The target is an adhesin from Photorhabdus heterorhabditis, possibly just one domain of it.

Target sequence: MQQQGKDTLSLTTRRLDNQRGTLAGNGNLNLKATTVDNRHGHIVAADKGSLTLAAKDTLDNQSGRLEAGNALQLRASQLNNSQGSIVAAGDSATLTVGKAIQNAHGHLEAKTRGIK

Starting antibody Fv, with each chain numbered sequentially: VH: DVQLQESGPSLVKPSQTLSLTCSVTGDSSSRFGRSWIRKFPGNRLEYMGYVYYSGSTNYNPSLKSRISITRDTSKNQYYLDLNSVTTEDTATYYCANALLNYWGQGTLVTVSA VL: DIVLTQSPATLSVTPGNSVSLSCRASQSVFISLHWYQQKSHESPRLLIKFAKFPRSGIPSRFSGSGSGTDFTLSINSVETEDFGMYFCQQDTRFPFTFGGGTKLEIK

This is the structural model for those sequences.
């Protein structure tokens, strides 16, 4: 799934399966699901876009890449970022995780970081 | 606005260690890693490696044990060391951000006896 | 390593004409293929990210297409400031690699 232009792309689904896939756009991405599987996948709000990604239950970013040219907001009950990469190139990265985070060899880079 | 500037010697003798500094200036308080890339005569580009803000590294296997990328976050400086250089290491060396959308101006290093 | 093969090595064009530059990957890079321009005495400049998403401020005459192994950078109505080197780059698999470049020059 790809977006062009500066508009916000919003997607709401039960399962977002982006394993080994690429979901990219130049504008803001607002993605909501019950479960997100981004293992070996790449989700990018390119250029000056911001990424908002909310999983009601699990967000699996093992060996995955979540990138925003501006800001990045992640919400989940469980987050696995082991060997994964989360980058907000222009602003903050805020992670709100209700139950558990796994982050073995994971990376988080931003101007400011917040983990709640 | 963030600026990247490479510095170091322009001439290094064979078998020595090539050492370069990437200085980051501007309004940045961010926790970012940096990449090193080089461009050989003849316009071939090579991605050399990356140092994460945490200090962890990821090196091009072609450079194996010859390369070391380090950083000093208090000085906002990032360092490239390349051991045992030969004339084949003559290149323009660049530092860049992780997304490769901001590059320094580059510095030419010649390896010659 | 993923090899990126750019063709042609040199492309001579009269300003006002349109051109296409090719980048072929030795294995799939999905859409994680990026295009850079480098003019004499300058650092590389990102033009197109992820095959087809132009960076802010890049003229609309530049466009990209492709996925998998075959990618194209198109320049519609080449202008004199467009002459220089063009490189493709992949970041699907480490080490990240660049193509050998295409020199765009005045005919």
């Amino acid at each position: 799934m790809q977006q062009q232009g500066k508009d916000t792309l919003s997607l709401t689904t039960r399962r977002l399966d982006n394993q080994r896939g690429t979901l990219a756009g130049n504008g803001n991405l607002n993605l909501k699901a019950t479960t997100v599987d981004n293992r070996h996948g790449h989700i990018v709000a390119a250029d000056k876009g911001s990424l908002t990604l909310a999983a009601k239950d699990t967000l699996d970013n093992q060996s995955g890449r979540l990138e925003a040219g501006n800001a990045l907001q992640l919400r989940a009950s469980q987050l696995n970022n082991s060997q994964g990469s989360i980058v907000a190139a222009g602003d903050s990265a805020t992670l709100t995780v209700g139950k558990a985070i796994q982050n073995a060899h994971g990376h988080l880079e931003a101007k400011t970081r917040g983990i709640k | 606005d963030v600026q990247l500037q490479e510095s170091g010697p322009s001439l290094v003798k064979p078998s020595q260690t090539l050492s370069l500094t990437c200085s980051v200036t501007g309004d940045s308080s961010s926790r970012f890693g940096r990449s090193w890339i080089r461009k050989f005569p003849g316009n071939r580009l090579e991605y050399m490696g990356y140092v994460y803000y945490s200090g962890s590294t990821n090196y091009n296997p072609s450079l194996k044990s010859r390369i070391s990328i380090t950083r000093d976050t208090s000085k906002n400086q990032y360092y490239l060391d390349l051991n045992s250089v030969t004339t084949e290491d003559t290149a323009t060396y660049y530092c860049a951000n992780a997304l490769l959308n901001y590059w320094g101006q580059g510095t030419l290093v010649t390896v010659s006896a | 390593d993923i090899v990126l093969t750019q063709s042609p090595a040199t492309l001579s064009v009269t300003p006002g004409n349109s051109v296409s530059l090719s980048c072929r990957a030795s294995q799939s890079v999905f859409i994680s293929l990026h295009w850079y321009q480098q003019k004499s005495h300058e650092s590389p400049r990102l033009l197109i990210k992820f095959a087809k998403f132009p960076r802010s401020g890049i003229p609309s005459r530049f466009s990209g297409s492709g996925s998998g192994t075959d990618f194209t950078l198109s320049i519609n109505s080449v202008e004199t400031e467009d002459f220089g080197m063009y490189f493709c780059q992949q970041d699907t698999r480490f080490p990240f690699t660049f193509g050998g470049g295409t020199k765009l020059e005045i005919k």

The structures and binding outcomes described here are computer predictions, not measurements.

The first mutant was L:T92->Q + L:F94->R, in CDR-L3 (H: and L: mark the antibody's heavy and light chains, and unprefixed residues are the target's). Neither original residue had a steady contact with the target. Predicted affinity rose, and this became the working design. L:Q92 hydrogen-bonded to T22 and the backbone of R20, while L:R94 found no lasting partner. Glutamine's longer reach is a plausible explanation, though the mutations were not tested separately.

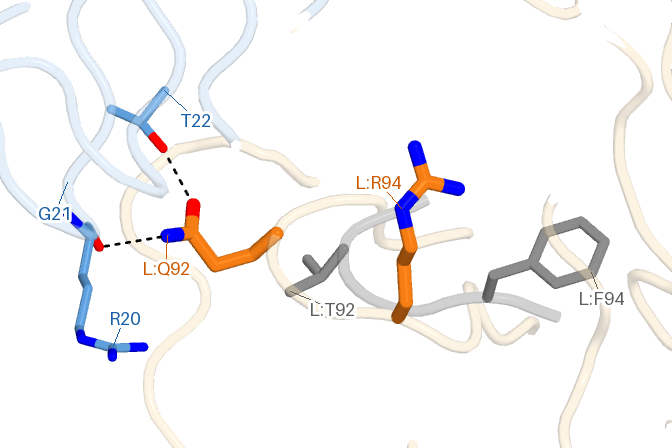
L:T92->Q + L:F94->R near R20, G21 and T22, with old side chains in gray, new ones in orange and target residues in blue. Throughout, dashed lines are the polar contacts of just the one model drawn; some don't hold up in repeat predictions, and the text doesn't count them.

Next came L:F53->W + L:P54->Y in CDR-L2. L:F53 lay against Q2, Q3, A24, G25 and N26, and L:P54 grazed N26 and D47. The mutant ranked about level and was not kept. Tryptophan covered A24 through N26 and reached A46, tyrosine only brushed Q4, and L:S56 lost its hydrogen bond to D47. The larger rings seem to have traded contacts without adding much.

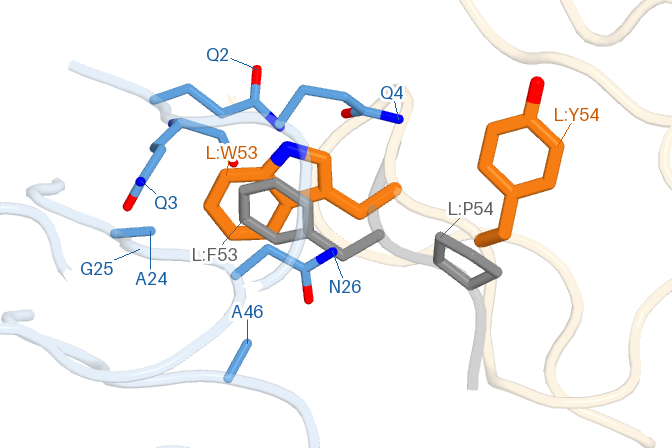
L:F53->W + L:P54->Y with target residues Q2 to Q4, A24 to N26 and A46.

H:L99->R + L:S56->E changed a CDR-H3 leucine that skimmed E67 and A89, and a CDR-L2 serine that hydrogen-bonded to D47. The predicted effect was positive, so both were carried forward. H:R99 formed a salt bridge with E67 and rested against V87, while L:E56 formed one with K48 and bonded to D47 through its backbone. The new charge pairs may have outweighed the cost of placing H:R99 near R65 and L:E56 near D47.

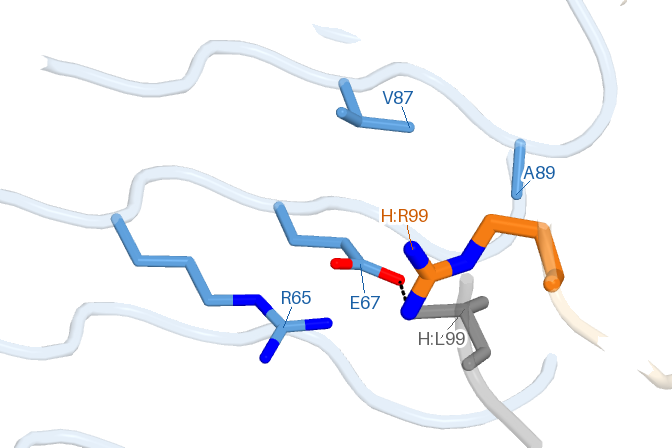
H:L99->R among target residues R65, E67, V87 and A89.

In CDR-L1, L:I31->Q replaced an isoleucine that sat against T22. The mutant ranked far lower and was dropped. It could not be placed on the target with confidence, so its contacts are unknown. A compact, branched hydrocarbon probably suits this strand surface better than a flexible amide, which gives up favorable contacts with water when buried.

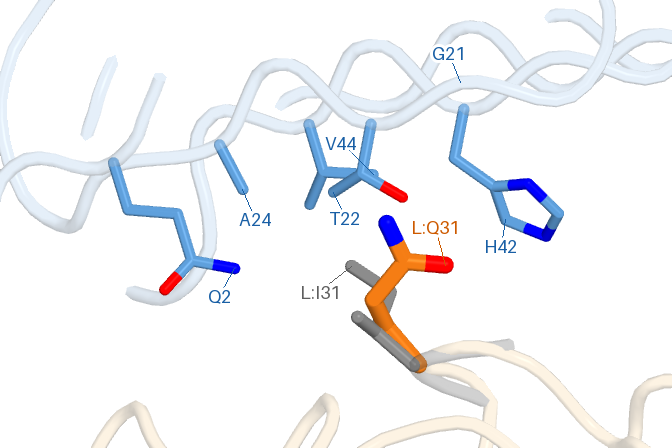
L:I31->Q overlaid on the earlier design's pose, near target residues T22, A24, H42 and V44.

H:R99->P + L:F50->S removed the arginine that met E67 and V87, along with a CDR-L2 ring lying across V44, R65 and E67. A large predicted loss followed, and the working design stood. No reliable binding arrangement emerged. Proline cannot form a salt bridge and serine covers little surface, so either mutation could have been responsible.

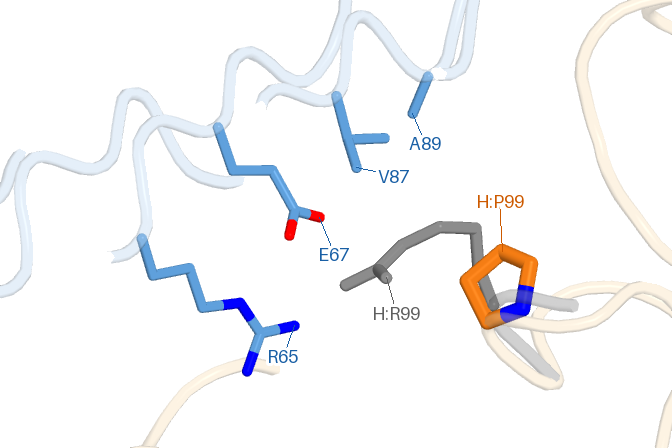
H:R99->P overlaid on the earlier design's pose, beside target residues R65, E67, V87 and A89.

L:P54->L altered a proline whose backbone hydrogen-bonded to N26. This was expected to help, and it joined the working design. Leucine kept the same bond and added no clear contact, leaving the gain unexplained. Releasing proline's constraint on the backbone may have let CDR-L2 settle more comfortably.

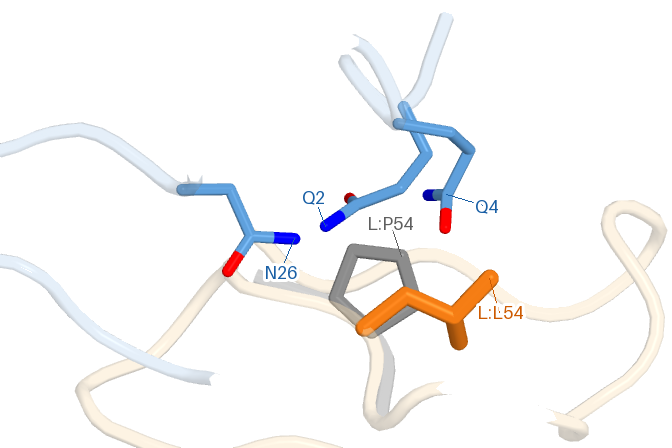
L:P54->L near target residues Q2, Q4 and N26.

With L:F30->L, the change fell on a CDR-L1 ring that leaned against the target's H42. Predicted affinity fell, and phenylalanine stayed. Leucine still touched H42, but the backbone bond between L:L54 and N26 disappeared. A flat aromatic face may fit the histidine better, in turn helping to hold the light chain in position.

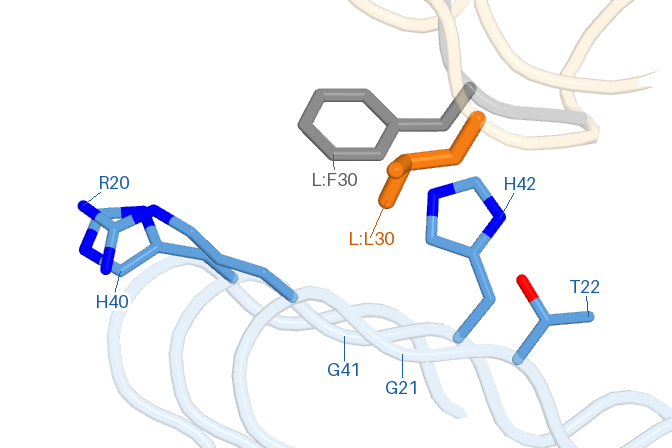
L:F30->L with target residues R20 to T22 and H40 to H42.

H:F32->N swapped out a CDR-H1 ring nestled among A89, E109, A110 and K111. The prediction hardly moved, and the mutation was not adopted. Asparagine hydrogen-bonded to the target's D91 instead. Elsewhere, L:K49 gained a salt bridge with E67 and L:R94 bonded to H107, while H:Y52 lost its bond to H107 and L:I31 left T22. The new polar contacts apparently made up for what was lost.

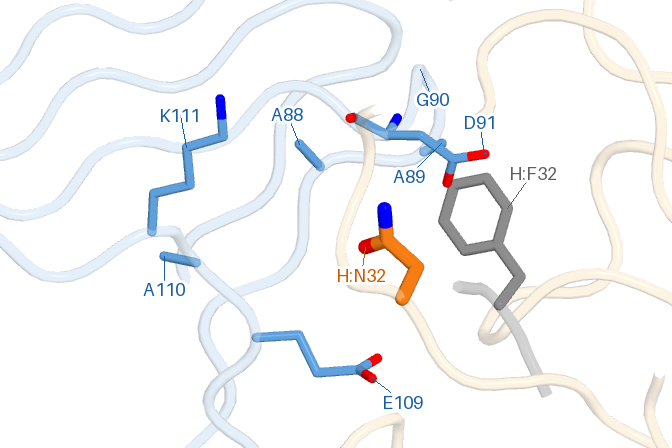
H:F32->N beside target residues A88 to D91 and E109 to K111.

L:F30->L + L:R55->W paired the same replacement of the ring at H42 with a change to a CDR-L2 arginine that only grazed D47. This mutant ranked much lower and was set aside. Its placement on the target was too uncertain to read. The leucine alone had cost less, which suggests that the bulky, uncharged tryptophan added to the damage, at least in this combination.

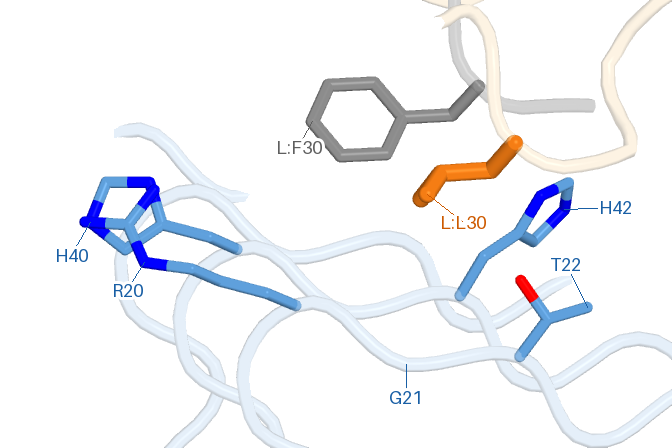
L:F30->L near target residues R20, T22, H40 and H42.

L:F53->D + L:R55->K revisited the ring covering A24, G25, N26 and A46, and the arginine at the edge of D47. Predicted affinity dropped steeply, so neither was kept. No trustworthy complex was obtained. Lysine preserves arginine's charge, making aspartate the likelier culprit: it would put a small, charged group over an uncharged patch that had accepted both phenylalanine and tryptophan.

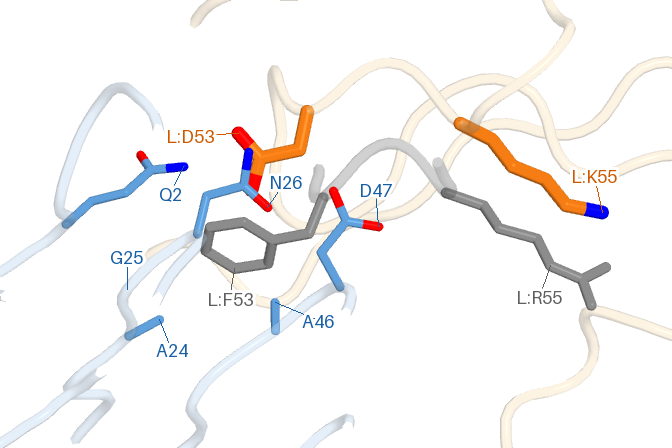
L:F53->D + L:R55->K with target residues Q2, A24 to N26, A46 and D47.

In L:F50->Q + L:R55->Y, the first position had been in contact with V44, A46, R65 and E67, and the second only faintly with D47. The predicted effect was strongly negative, and the pair was discarded. The antibody moved on the target, leaving L:Q50 against A24 and V44 and L:Y55 still barely at D47. H:R99 lost its salt bridge with E67, and H:Y52 its bond to H107. The ring at L:50 may anchor the whole arrangement, though tyrosine's share of the loss is unknown.

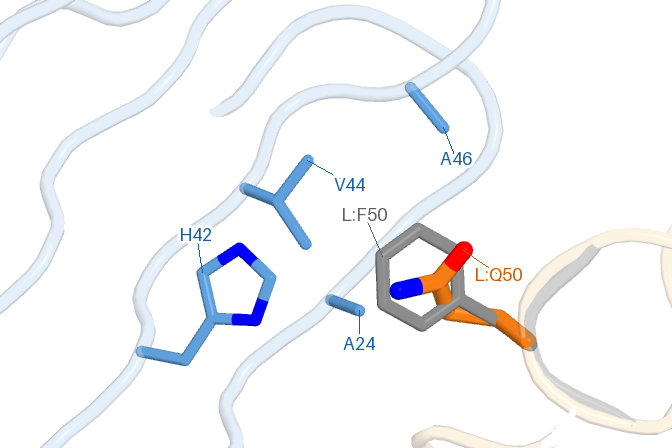
L:F50->Q near target residues A24, H42, V44 and A46, with the old binder overlaid on the new pose.

H:N58->I + L:E56->S changed a CDR-H2 asparagine with no lasting target contact and reverted the glutamate that paired with K48 but sat close to D47. The result was a predicted gain and a new working design. H:I58 made no steady contact either, while L:S56 bonded to D47 through both backbone and side chain. The salt bridges to K48 and, from H:R99, to E67 were gone, so neither was indispensable. Relieving repulsion with D47 could explain the gain, although an indirect contribution from isoleucine cannot be excluded.

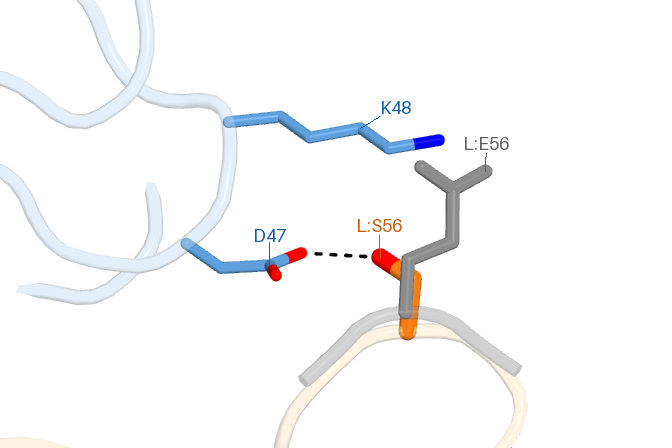
L:E56->S beside target residues D47 and K48.

H:A98->P concerned a CDR-H3 alanine in only glancing contact with E109. The mutant ranked higher and was carried forward. Proline touched E109 just as lightly, and H:Y52 lost some contact with H107, so the contacts do not account for the result. Proline may have stiffened the loop in a useful shape.

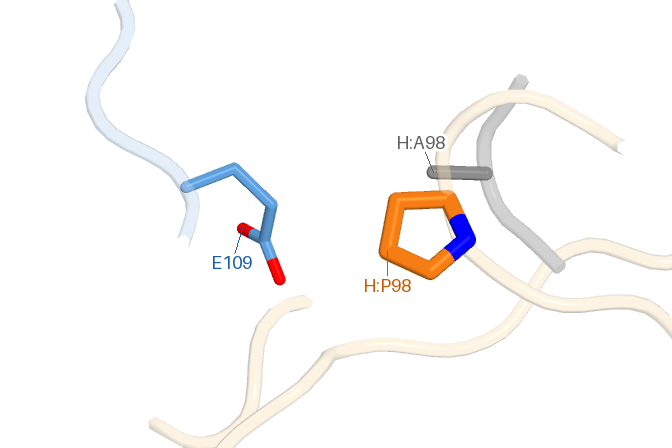
H:A98->P next to target residue E109.

By the time of H:R99->Y + L:I31->N, the arginine was hydrogen-bonding to S85 and resting on V87 near R65, and the isoleucine touched T22 and H42. The pair was expected to hurt badly and was left out. The binder settled differently, with H:Y99 against E67 and A89 and bonded to the A68 backbone, while L:N31 only skimmed T22 and A24. H:R31 also lost its backbone bond with K111. The result echoes the earlier amide at L:31, but the tyrosine may have contributed too.

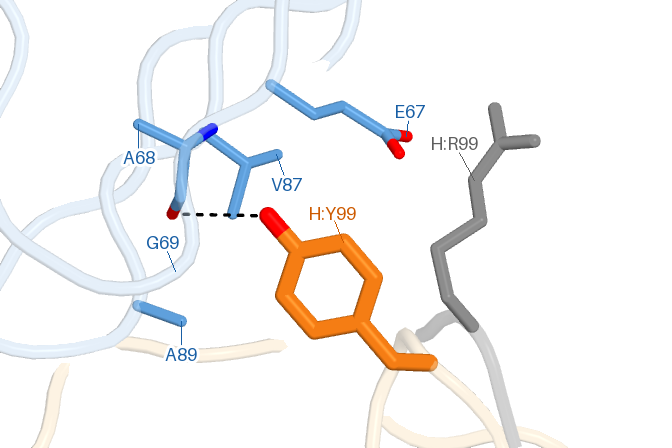
H:R99->Y near target residues E67, A68, V87 and A89, with the old binder overlaid on the new pose.

L:F50->K + L:F53->L replaced both CDR-L2 rings, one spanning V44, R65 and E67 and the other A24 through N26 and A46. Predicted affinity fell sharply, and both phenylalanines were retained. The mutant had no dependable position on the target. Lysine would bring positive charge near R65 and leucine offers less flat surface than phenylalanine, but their effects cannot be separated.

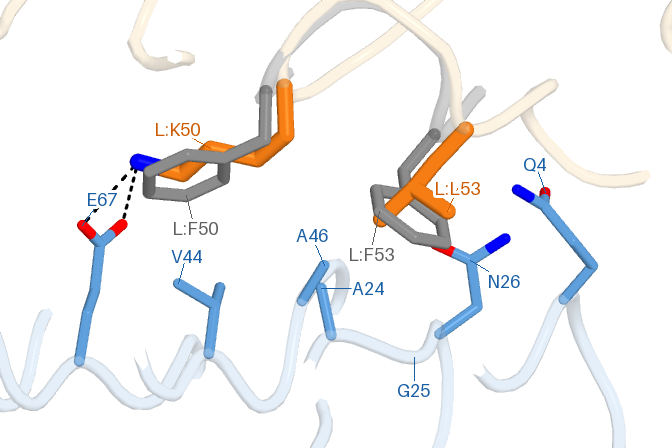
L:F50->K + L:F53->L with target residues A24 to N26, V44, A46 and E67.

L:D91->S took away the CDR-L3 aspartate that formed a salt bridge with R65. It ranked far below the working design, which stayed as it was. The new residue held R65 only through its backbone, and H:R99 lost its bond to S85. Negative charge here seems important, perhaps partly because it offsets the closeness of H:R99 to R65.

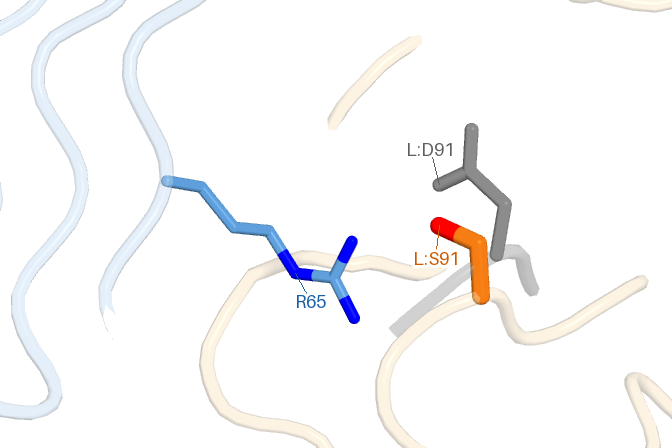
L:D91->S facing target residue R65.

L:D91->P put proline in place of the same salt-bridging partner of R65. This too brought a large predicted loss and was rejected. A backbone bond to R65 was present, but the antibody shifted, losing the bonds from H:R31 to K111 and from H:Y52 to H107. That such different replacements both fared so poorly points to the missing carboxylate as the common cause.

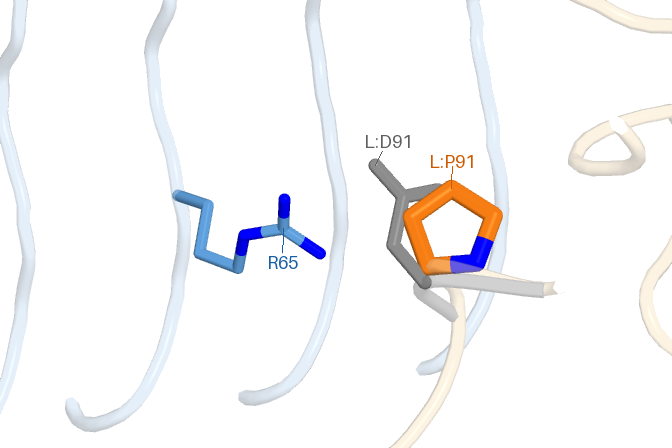
L:D91->P at target residue R65, with the old binder overlaid on the new pose.

H:F32->Y added a hydroxyl to the ring tucked against A89, G90, A110 and K111. The predicted effect was negative, and the mutation was not kept. Tyrosine touched only K111. L:R94 gained contacts with H107 and E109, but H:Y50 lost its hydrogen bond to E109. Since the smaller asparagine had been tolerated, the trouble was probably the extra length rather than polarity.

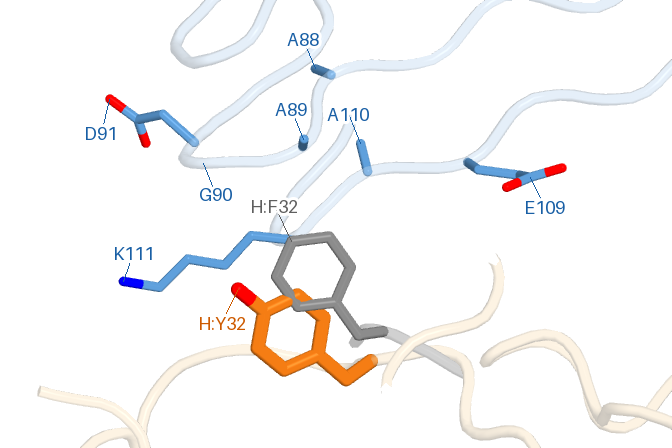
H:F32->Y among target residues A88 to D91 and E109 to K111.

The best design overall was the working design reached with H:A98->P, which ranked far higher than the start and had a confidently predicted interface. It also carried H:N58->I, H:L99->R, L:P54->L, L:T92->Q and L:F94->R.

Final sequence: VH: DVQLQESGPSLVKPSQTLSLTCSVTGDSSSRFGRSWIRKFPGNRLEYMGYVYYSGSTIYNPSLKSRISITRDTSKNQYYLDLNSVTTEDTATYYCANPRLNYWGQGTLVTVSA VL: DIVLTQSPATLSVTPGNSVSLSCRASQSVFISLHWYQQKSHESPRLLIKFAKFLRSGIPSRFSGSGSGTDFTLSINSVETEDFGMYFCQQDQRRPFTFGGGTKLEIK

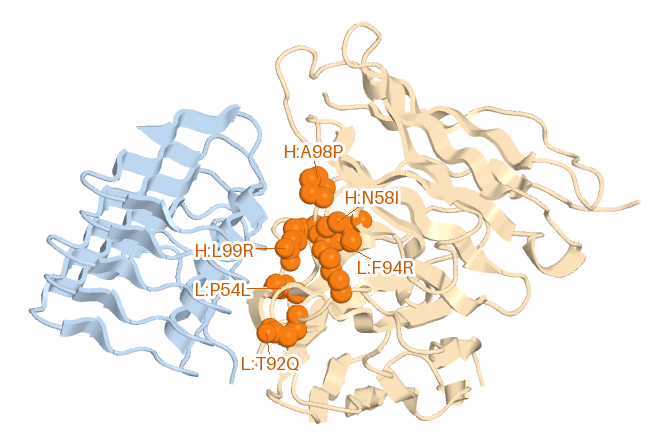
The final complex, with the target in pale blue, the binder in pale orange and side chains that differ from the start as orange spheres.

Against this target, the predictions favor an acidic partner for R65, supplied by L:D91, and hydrophobic cover across the neighboring strands. That cover came from a branched side chain at L:31 against T22 and H42, and from aromatic rings at L:30 against H42, L:50 over V44, R65 and E67, and L:53 over A24 through N26 and A46. The evidence is most direct for L:D91, L:I31 and L:F30, since the other rings were only changed in paired mutations.

Around that core, the favored design placed serine at L:56 to bond with D47, glutamine at L:92 to reach H42, and arginine at H:99 to meet S85 and V87. H:Y50 and H:Y52 bonded to E109 and H107, and either phenylalanine or asparagine suited H:32. Leucine at L:54 and proline at H:98 were preferred, possibly for their effect on loop shape. The predictions argue against neutralizing L:D91, putting an amide at L:31, giving up the light chain's contacting rings, or lengthening H:F32 to tyrosine.